# Nanobody variants against S-adenosylmethionine decarboxylase proenzyme

The target is S-adenosylmethionine decarboxylase proenzyme from Alteromonadaceae.

Target sequence: MRLVSQQASVKGKHLLINLYEAKHLTSCTYIEEQLERVVRLCGATLLDINIHSFGENQGVTGVAMLAESHISIHTWPENGFAAIDVFMCGDCDPENAVAPLEAAFEAKRIEVTCIHRGTVGNSEKALK

Starting nanobody, numbered sequentially along the chain: EVQLVESGGGLVQAGGSLRLSCVASGILVGETVMAWYRQPPGNERDWVATIYRERTYYADSVKGRFTVSRDNAKNTLYLQMNSLEPEDTATYYCWDFLSDIWGQGTLVTVSS

Here is the predicted structure of the unmutated complex.
Amino acid sequence: MRLVSQQASVKGKHLLINLYEAKHLTSCTYIEEQLERVVRLCGATLLDINIHSFGENQGVTGVAMLAESHISIHTWPENGFAAIDVFMCGDCDPENAVAPLEAAFEAKRIEVTCIHRGTVGNSEKALK
Amino acid sequence: EVQLVESGGGLVQAGGSLRLSCVASGILVGETVMAWYRQPPGNERDWVATIYRERTYYADSVKGRFTVSRDNAKNTLYLQMNSLEPEDTATYYCWDFLSDIWGQGTLVTVSS
């Protein structure tokens, strides 16, 4: 079996971002502001945003709905940890979210995994 | 008060080089995300490059030709632009992510 490698067309990029030893993980207002700014930096269009607090000095969870997909966040201030996913399609550049998110939350360590969603035009003819 | 002042723009021939500077006050360029954007005539602002800590990021259209850097002692952000093309003609802005403050811009014109 021989697969012809060629550039795949993808519907979107999905970044999974782990922030460690992070700060500012409890303020809905702050998190909302930073997500709105990250959306602009990535070239995306914000449709709606909802951030929910689990209580004073507790974590938050939230979703920014975009014309191009979404950004979500969930924080564990007791562990200094935030889980963020940035999913964007079209002409957006979701990698631009990485440095701003690291800086906004003052994370000392960051891990990023990129997953391509909806690969098309490179339909490998798997012989199974 | 955060203030960003760009300089170094001008007229340059295609294939030439130019270095832009952005002097900051009210923030420390080494402690924030700094970026360069450009606005071609009659178009919207486009992202060019970003720097944070030891990492740099570039738009595909400028990779290999432009380099973003900074001098923390001078609190200054730089954009070195090499192999300039007429399509690089734009007003170039520096931007601080954390304060959401823009500079006034500096015009770069690349002649054929």

Every structure and outcome here is a computed prediction, and none rests on a measurement.

(1) Carrying Y52H/R53V, the binder is predicted to attach far less firmly than the starting design, which is the first baseline. In the binder's CDR2, Tyr52 rests against target Ala99, Glu102 and Ala103, and Arg53 forms a salt bridge with target Glu102. The variant has no reliable docked position. A smaller ring and a lost positive charge could each contribute, and the pair does not separate them.

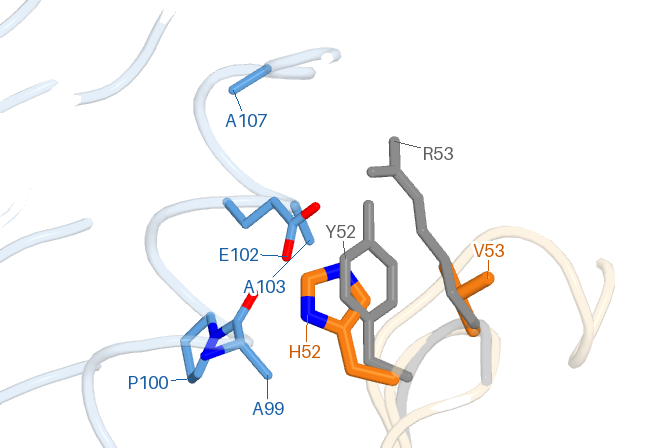
Y52H/R53V overlaid on the baseline pose near target Ala99, Glu102 and Ala103, with old side chains in gray, new ones in orange and target residues in blue. In every panel, a dashed line is a polar contact in that particular model; only those that persist from model to model count as bonds in the text.

(2) The binder with R55P/F97I falls far below the baseline in predicted binding. Arg55, in CDR2, makes another salt bridge to target Glu102. Phe97, in CDR3, lies against target Arg37, Val38 and Pro100 and hydrogen-bonds to Arg37 through the backbone. With both replaced, the binder cannot be placed with confidence. Proline removes a charge and constrains the loop, while isoleucine removes a flat ring, so either may be responsible.

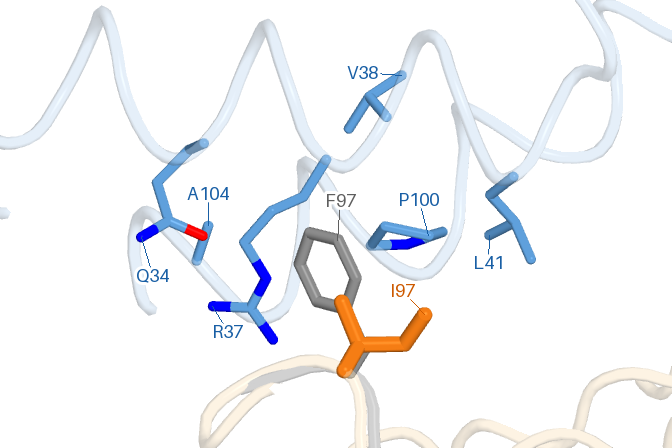
F97I overlaid on the baseline pose, with target Arg37, Val38, Leu41 and Pro100.

(3) Y52T, set against the baseline, gives much weaker predicted binding. This single mutation is enough to leave the binding mode unresolved. Threonine keeps a hydroxyl but is probably too short to cover the helical surface at target Ala99, Glu102 and Ala103. The failure of the histidine-containing variant is also consistent with a need for the large tyrosine ring.

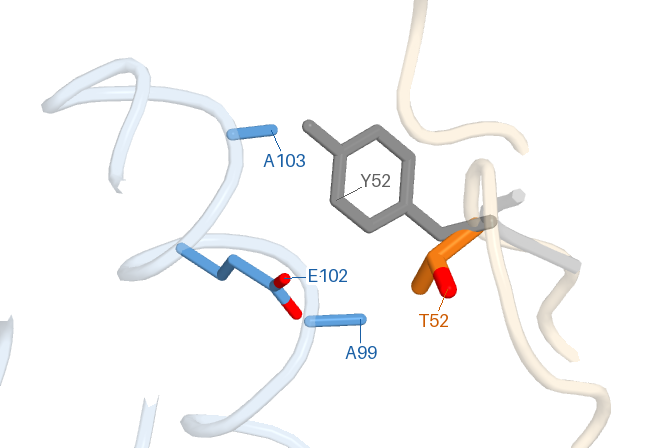
Y52T overlaid on the baseline pose, with target Ala99, Glu102 and Ala103.

(4) All told, the Y57F/F97L variant is expected to bind the target far more weakly. Tyr57, in CDR2, only grazes target Asn96 and Ala99, whereas the binder's Phe97 is closely engaged with target Arg37, Val38 and Pro100. No dependable complex emerges. Loss of the ring at position 97 is a plausible cause, but loss of the Tyr57 hydroxyl cannot be excluded.

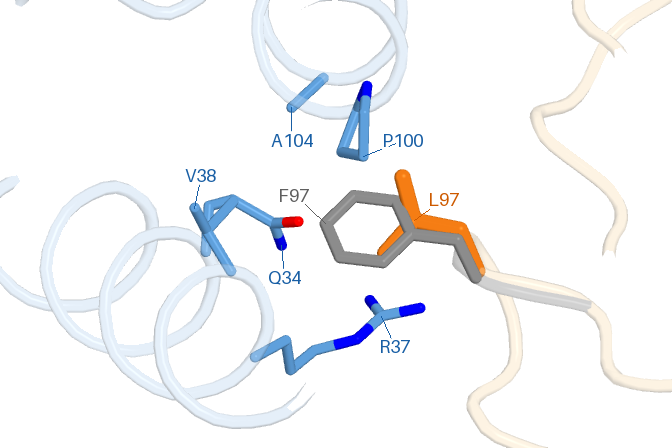
F97L overlaid on the baseline pose, with target Arg37, Val38 and Pro100.

(5) Variant D100N is modelled as much looser than the baseline. Asp100, in CDR3, lies against target Arg37 and forms a salt bridge with target Arg40, and the variant has no well-defined pose. Asparagine is nearly the same size but neutral, which suggests that the starting design relies on a negative charge beside these arginines.

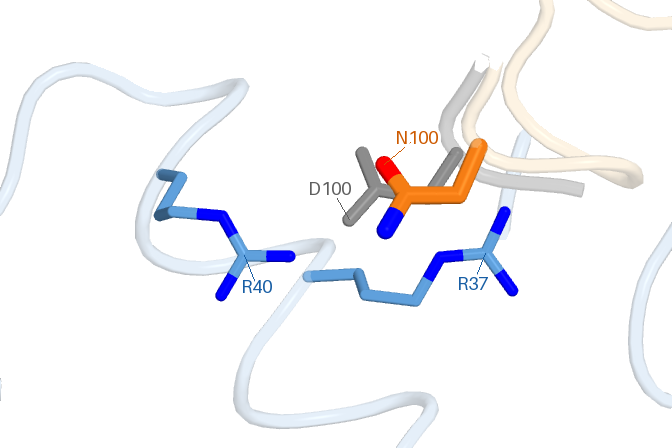
D100N with target Arg37 and Arg40.

(6) Between the A59R/F97Y variant and the baseline, the variant is predicted to bind tighter. Ala59, in CDR2, makes no lasting contact, but arginine reaches target Asp93 and forms a salt bridge. The binder's Tyr97 retains the backbone bond to target Arg37 and the packing with Arg37 and Pro100, exchanges Val38 for Leu41, and adds a hydrogen bond to Gln34.

The binder also shifts on the target. Its framework Tyr37 leaves target Leu41 and hydrogen-bonds to Asn96, and its Trp47 gains contact with target Asp93 and Glu95. Its Leu98 loses a backbone bond to target Arg37 and contact with Ala104. Neither mutation can be credited alone, and both enter the baseline.

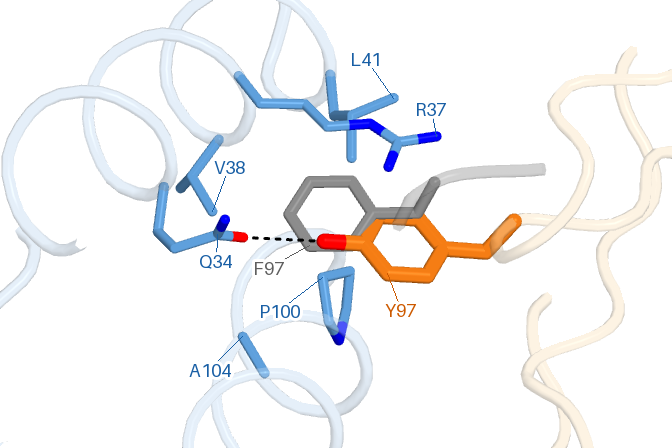
F97Y with target Gln34, Arg37, Leu41 and Pro100.

(7) Carrying D100E, the binder is predicted to hold the target far more firmly. In the shifted pose, the binder's Asp100 only brushes target Arg37. Glutamate packs against that arginine and forms a salt bridge with it, and the binder's Tyr97 gains a further hydrogen bond to the same residue. The extra methylene probably brings the negative charge within reach. D100E joins the baseline.

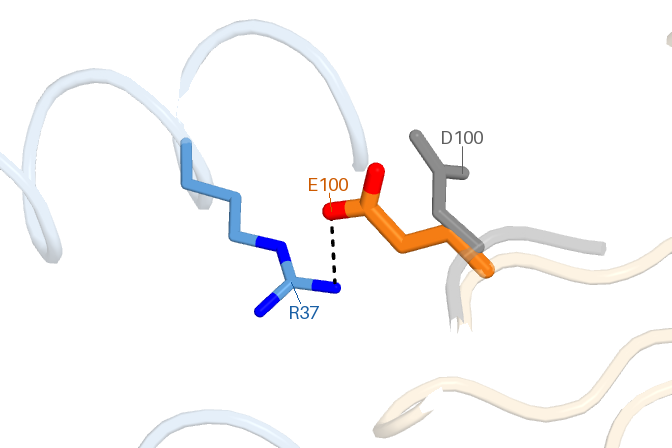
D100E with target Arg37.

(8) The binder with Y57F underperforms the baseline in predicted binding. The binder's Tyr57 now lies against target Val98 and Ala99, and phenylalanine keeps only the Val98 contact. The hydroxyl may help seat the ring along this helix, although it makes no evident hydrogen bond to the target.

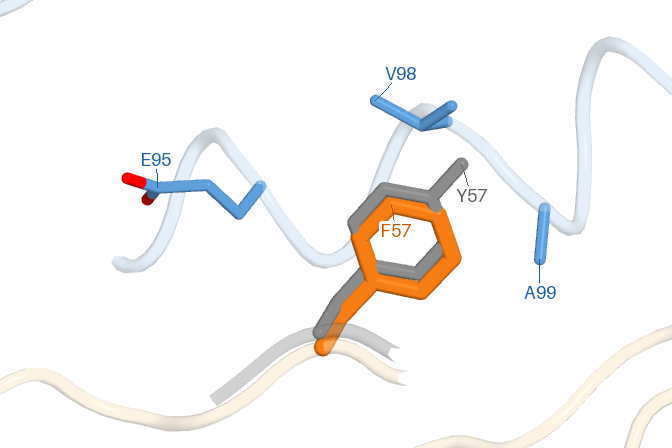
Y57F with target Glu95, Val98 and Ala99.

(9) Y57K, compared with the baseline, is much weaker in computed binding. Lysine forms a salt bridge with target Asp93, packs against Glu95 and hydrogen-bonds to Asn96, but gives up Val98 and Ala99. The binder's framework also loses the bond from Tyr37 to target Asn96 and the packing of Trp47 with target Asp93 and Glu95. The new polar contacts apparently displace more valuable ones, at an aspartate already paired with the binder's Arg59.

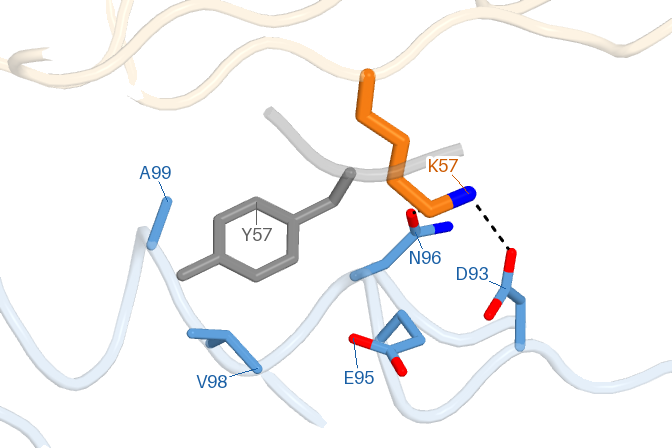
Y57K with target Asp93, Glu95, Asn96, Val98 and Ala99.

(10) Overall, the W95Y variant is expected to bind the target about as well as the baseline. Trp95, in CDR3, packs against target Leu41, whereas tyrosine makes only a glancing contact with target Arg37. The tryptophan contact therefore seems to contribute little, at least when another aromatic residue takes its place. The baseline keeps Trp95.

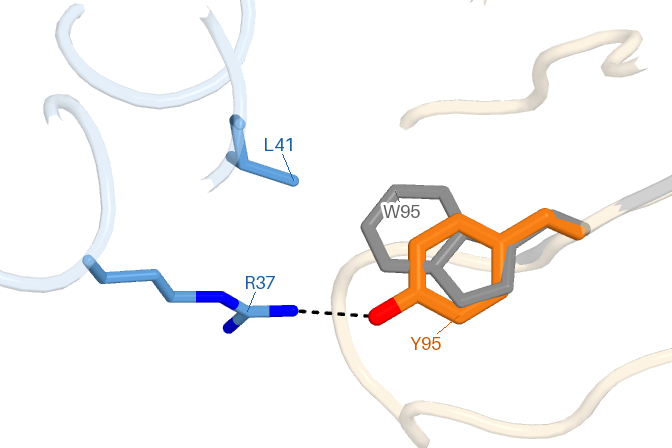
W95Y with target Arg37 and Leu41.

(11) Variant Y97R is predicted to be far looser than the baseline. The binder's Tyr97 hydrogen-bonds to target Gln34 and Arg37 and packs with Arg37, Leu41 and Pro100. With arginine here, no trustworthy pose is found. A positive charge probably suits neither the neighboring target Arg37 nor the nonpolar surface of Leu41 and Pro100.

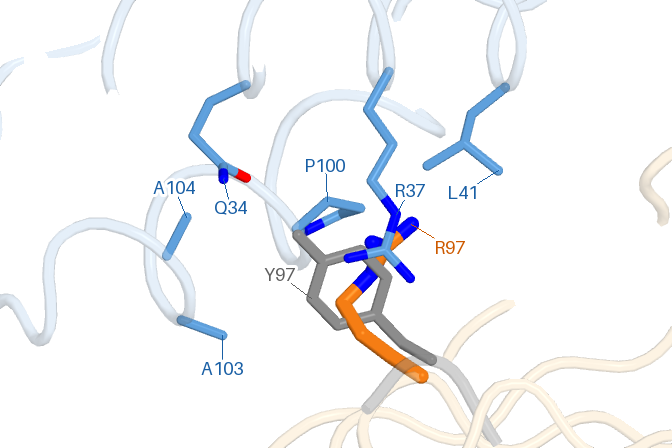
Y97R overlaid on the baseline pose, with target Gln34, Arg37, Leu41 and Pro100.

(12) Between the R59F variant and the baseline, the variant binds much more weakly in the prediction. The binder's Arg59 both packs against target Asp93 and pairs with its charge, while phenylalanine scarcely reaches it. The binder's Tyr97 also loses a hydrogen bond to target Arg37. Two like-charge approaches disappear, binder Asp60 to target Glu95 and binder Lys63 to target Lys13, but this does not compensate. The result points to the Asp93 salt bridge as an important anchor.

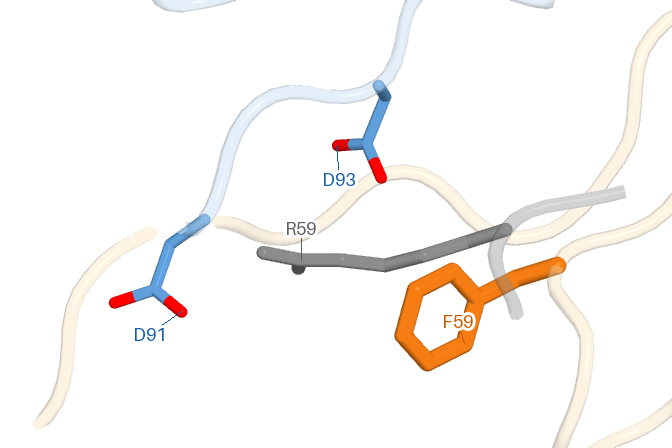
R59F with target Asp91 and Asp93.

(13) Carrying Y97I/E100T, the binder is expected to attach about as firmly as the baseline. Isoleucine keeps the packing with target Arg37 and Pro100 but loses Leu41 and all of the tyrosine's hydrogen bonds. Threonine has no persistent target contact, so the salt bridge to Arg37 goes too. The contacts do not explain why these losses cost so little. In this background, the ring at binder position 97 and the acid at 100 can evidently be replaced together. Neither mutation is retained.

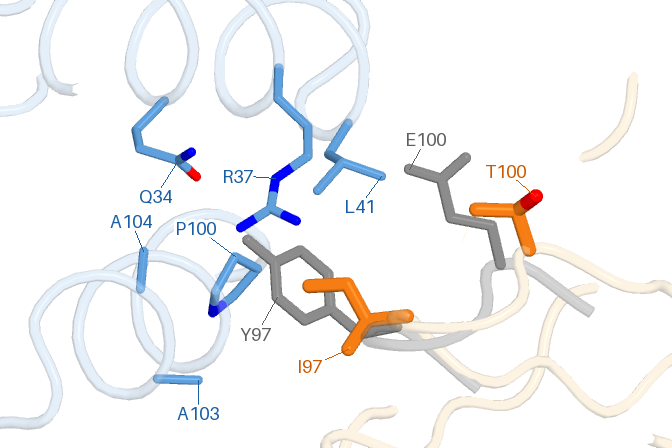
Y97I/E100T with target Gln34, Arg37, Leu41 and Pro100.

(14) The binder with R53Y falls short of the baseline in predicted binding. The binder's Arg53 packs against target Glu102, forms a salt bridge with it and hydrogen-bonds to the backbone of target Ala107. Tyrosine sustains none of these contacts. The site appears to favor a long, positively charged donor that can reach both a carboxylate and a backbone carbonyl.

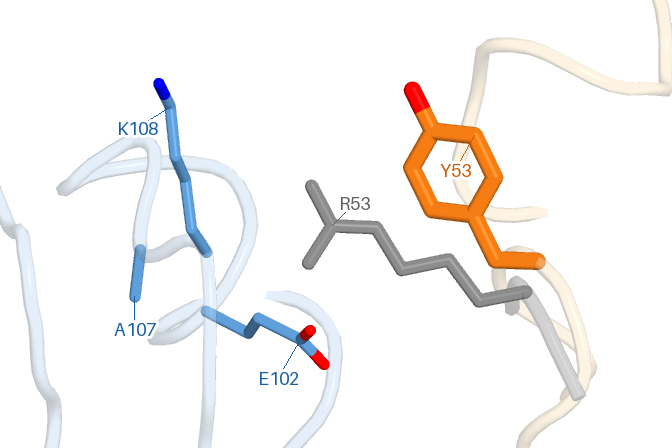
R53Y with target Glu102, Ala107 and Lys108.

(15) V33P, set against the baseline, gives stronger predicted binding. Val33, in CDR1, touches target Ala99, and proline covers both Ala99 and Ala103, one helical turn apart. The binder's Tyr97 also rearranges, gaining a hydrogen bond to target Asn96 while losing its side-chain bonds to Gln34 and Arg37 and its packing with Arg37. The compact ring may fit the alanine surface better and may also stiffen the loop. V33P is carried into the baseline.

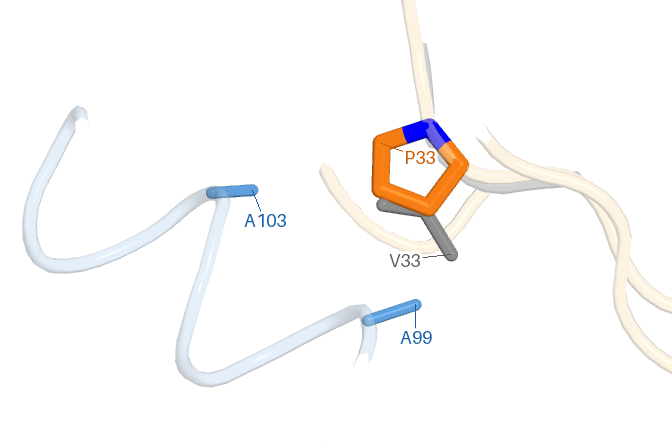
V33P with target Ala99 and Ala103.

(16) Taken as a whole, the R55M variant is predicted to bind the target far more weakly. In the current baseline, the binder's Arg55 no longer pairs with target Glu102. It lies against Ile110, on a target strand, and hydrogen-bonds to that residue's backbone. Methionine holds no stable contact. It is long and flexible but has no side-chain donor, so the hydrogen bond is probably what secures this position.

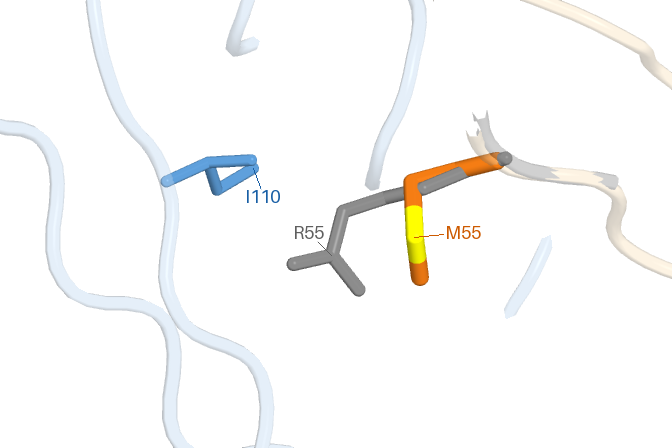
R55M with target Ile110.

(17) Variant R55Y is modelled as much looser than the baseline. The contacts of the binder's Arg55 with target Ile110 give way to a complex with no reliable arrangement. Tyrosine can donate a hydrogen bond, but its rigid, uncharged side chain presumably cannot reproduce the reach and geometry of arginine. The baseline keeps Arg55.

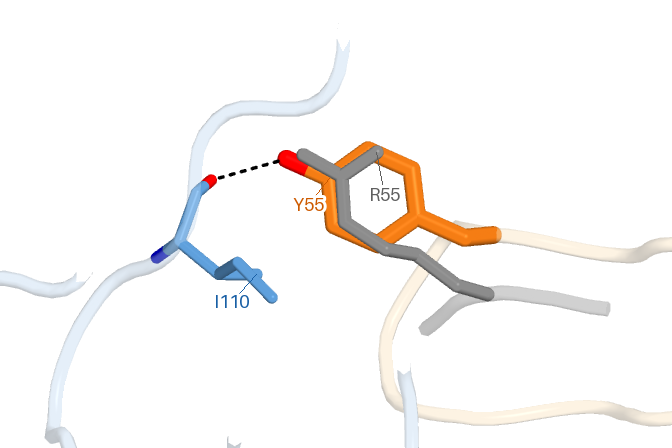
R55Y with target Ile110.

The best design overall is V33P/A59R/F97Y/D100E. It is predicted to bind far better than the starting nanobody, and its interface is modelled with confidence.

Final sequence: EVQLVESGGGLVQAGGSLRLSCVASGILVGETPMAWYRQPPGNERDWVATIYRERTYYRDSVKGRFTVSRDNAKNTLYLQMNSLEPEDTATYYCWDYLSEIWGQGTLVTVSS

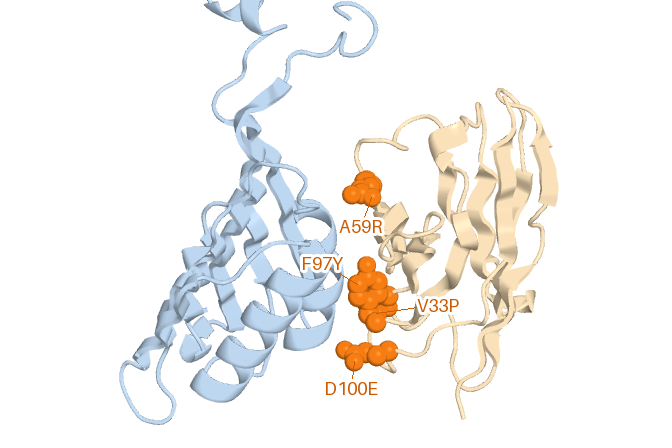
The final complex, with the target in pale blue, the binder in pale orange and side chains that differ from the start as orange spheres.

The predictions favor a binder that covers the target helix from Glu95 to Ala103 with rings and secures the surrounding polar groups with long charged side chains. Binder Pro33 and Tyr52 suit the small side chains of target Ala99 and Ala103, and binder Tyr57 lies along target Glu95 and Val98. The framework takes part as well, with Tyr37 and Trp47 hydrogen-bonding to target Asn96, and Asp60 and Lys63 pairing with target Lys13 and Glu95, respectively, though each also sits near a like charge.

Around this core, the predictions favor arginine at three binder positions: 53 for target Glu102 and the Ala107 backbone, 55 for the Ile110 backbone, and 59 for Asp93. Near target Arg37, Leu41 and Pro100, the preferred combination is Tyr97 with Glu100, whose reach suits the shifted pose better than that of aspartate. This region allows some latitude, since the Ile97/Thr100 pair and, separately, Tyr95 leave predicted binding about unchanged.

The changes to avoid, on these predictions, are shrinking the binder's Tyr52, replacing any of the three arginines with a neutral side chain, removing the Tyr57 hydroxyl, and placing a positive charge at binder position 57 or 97.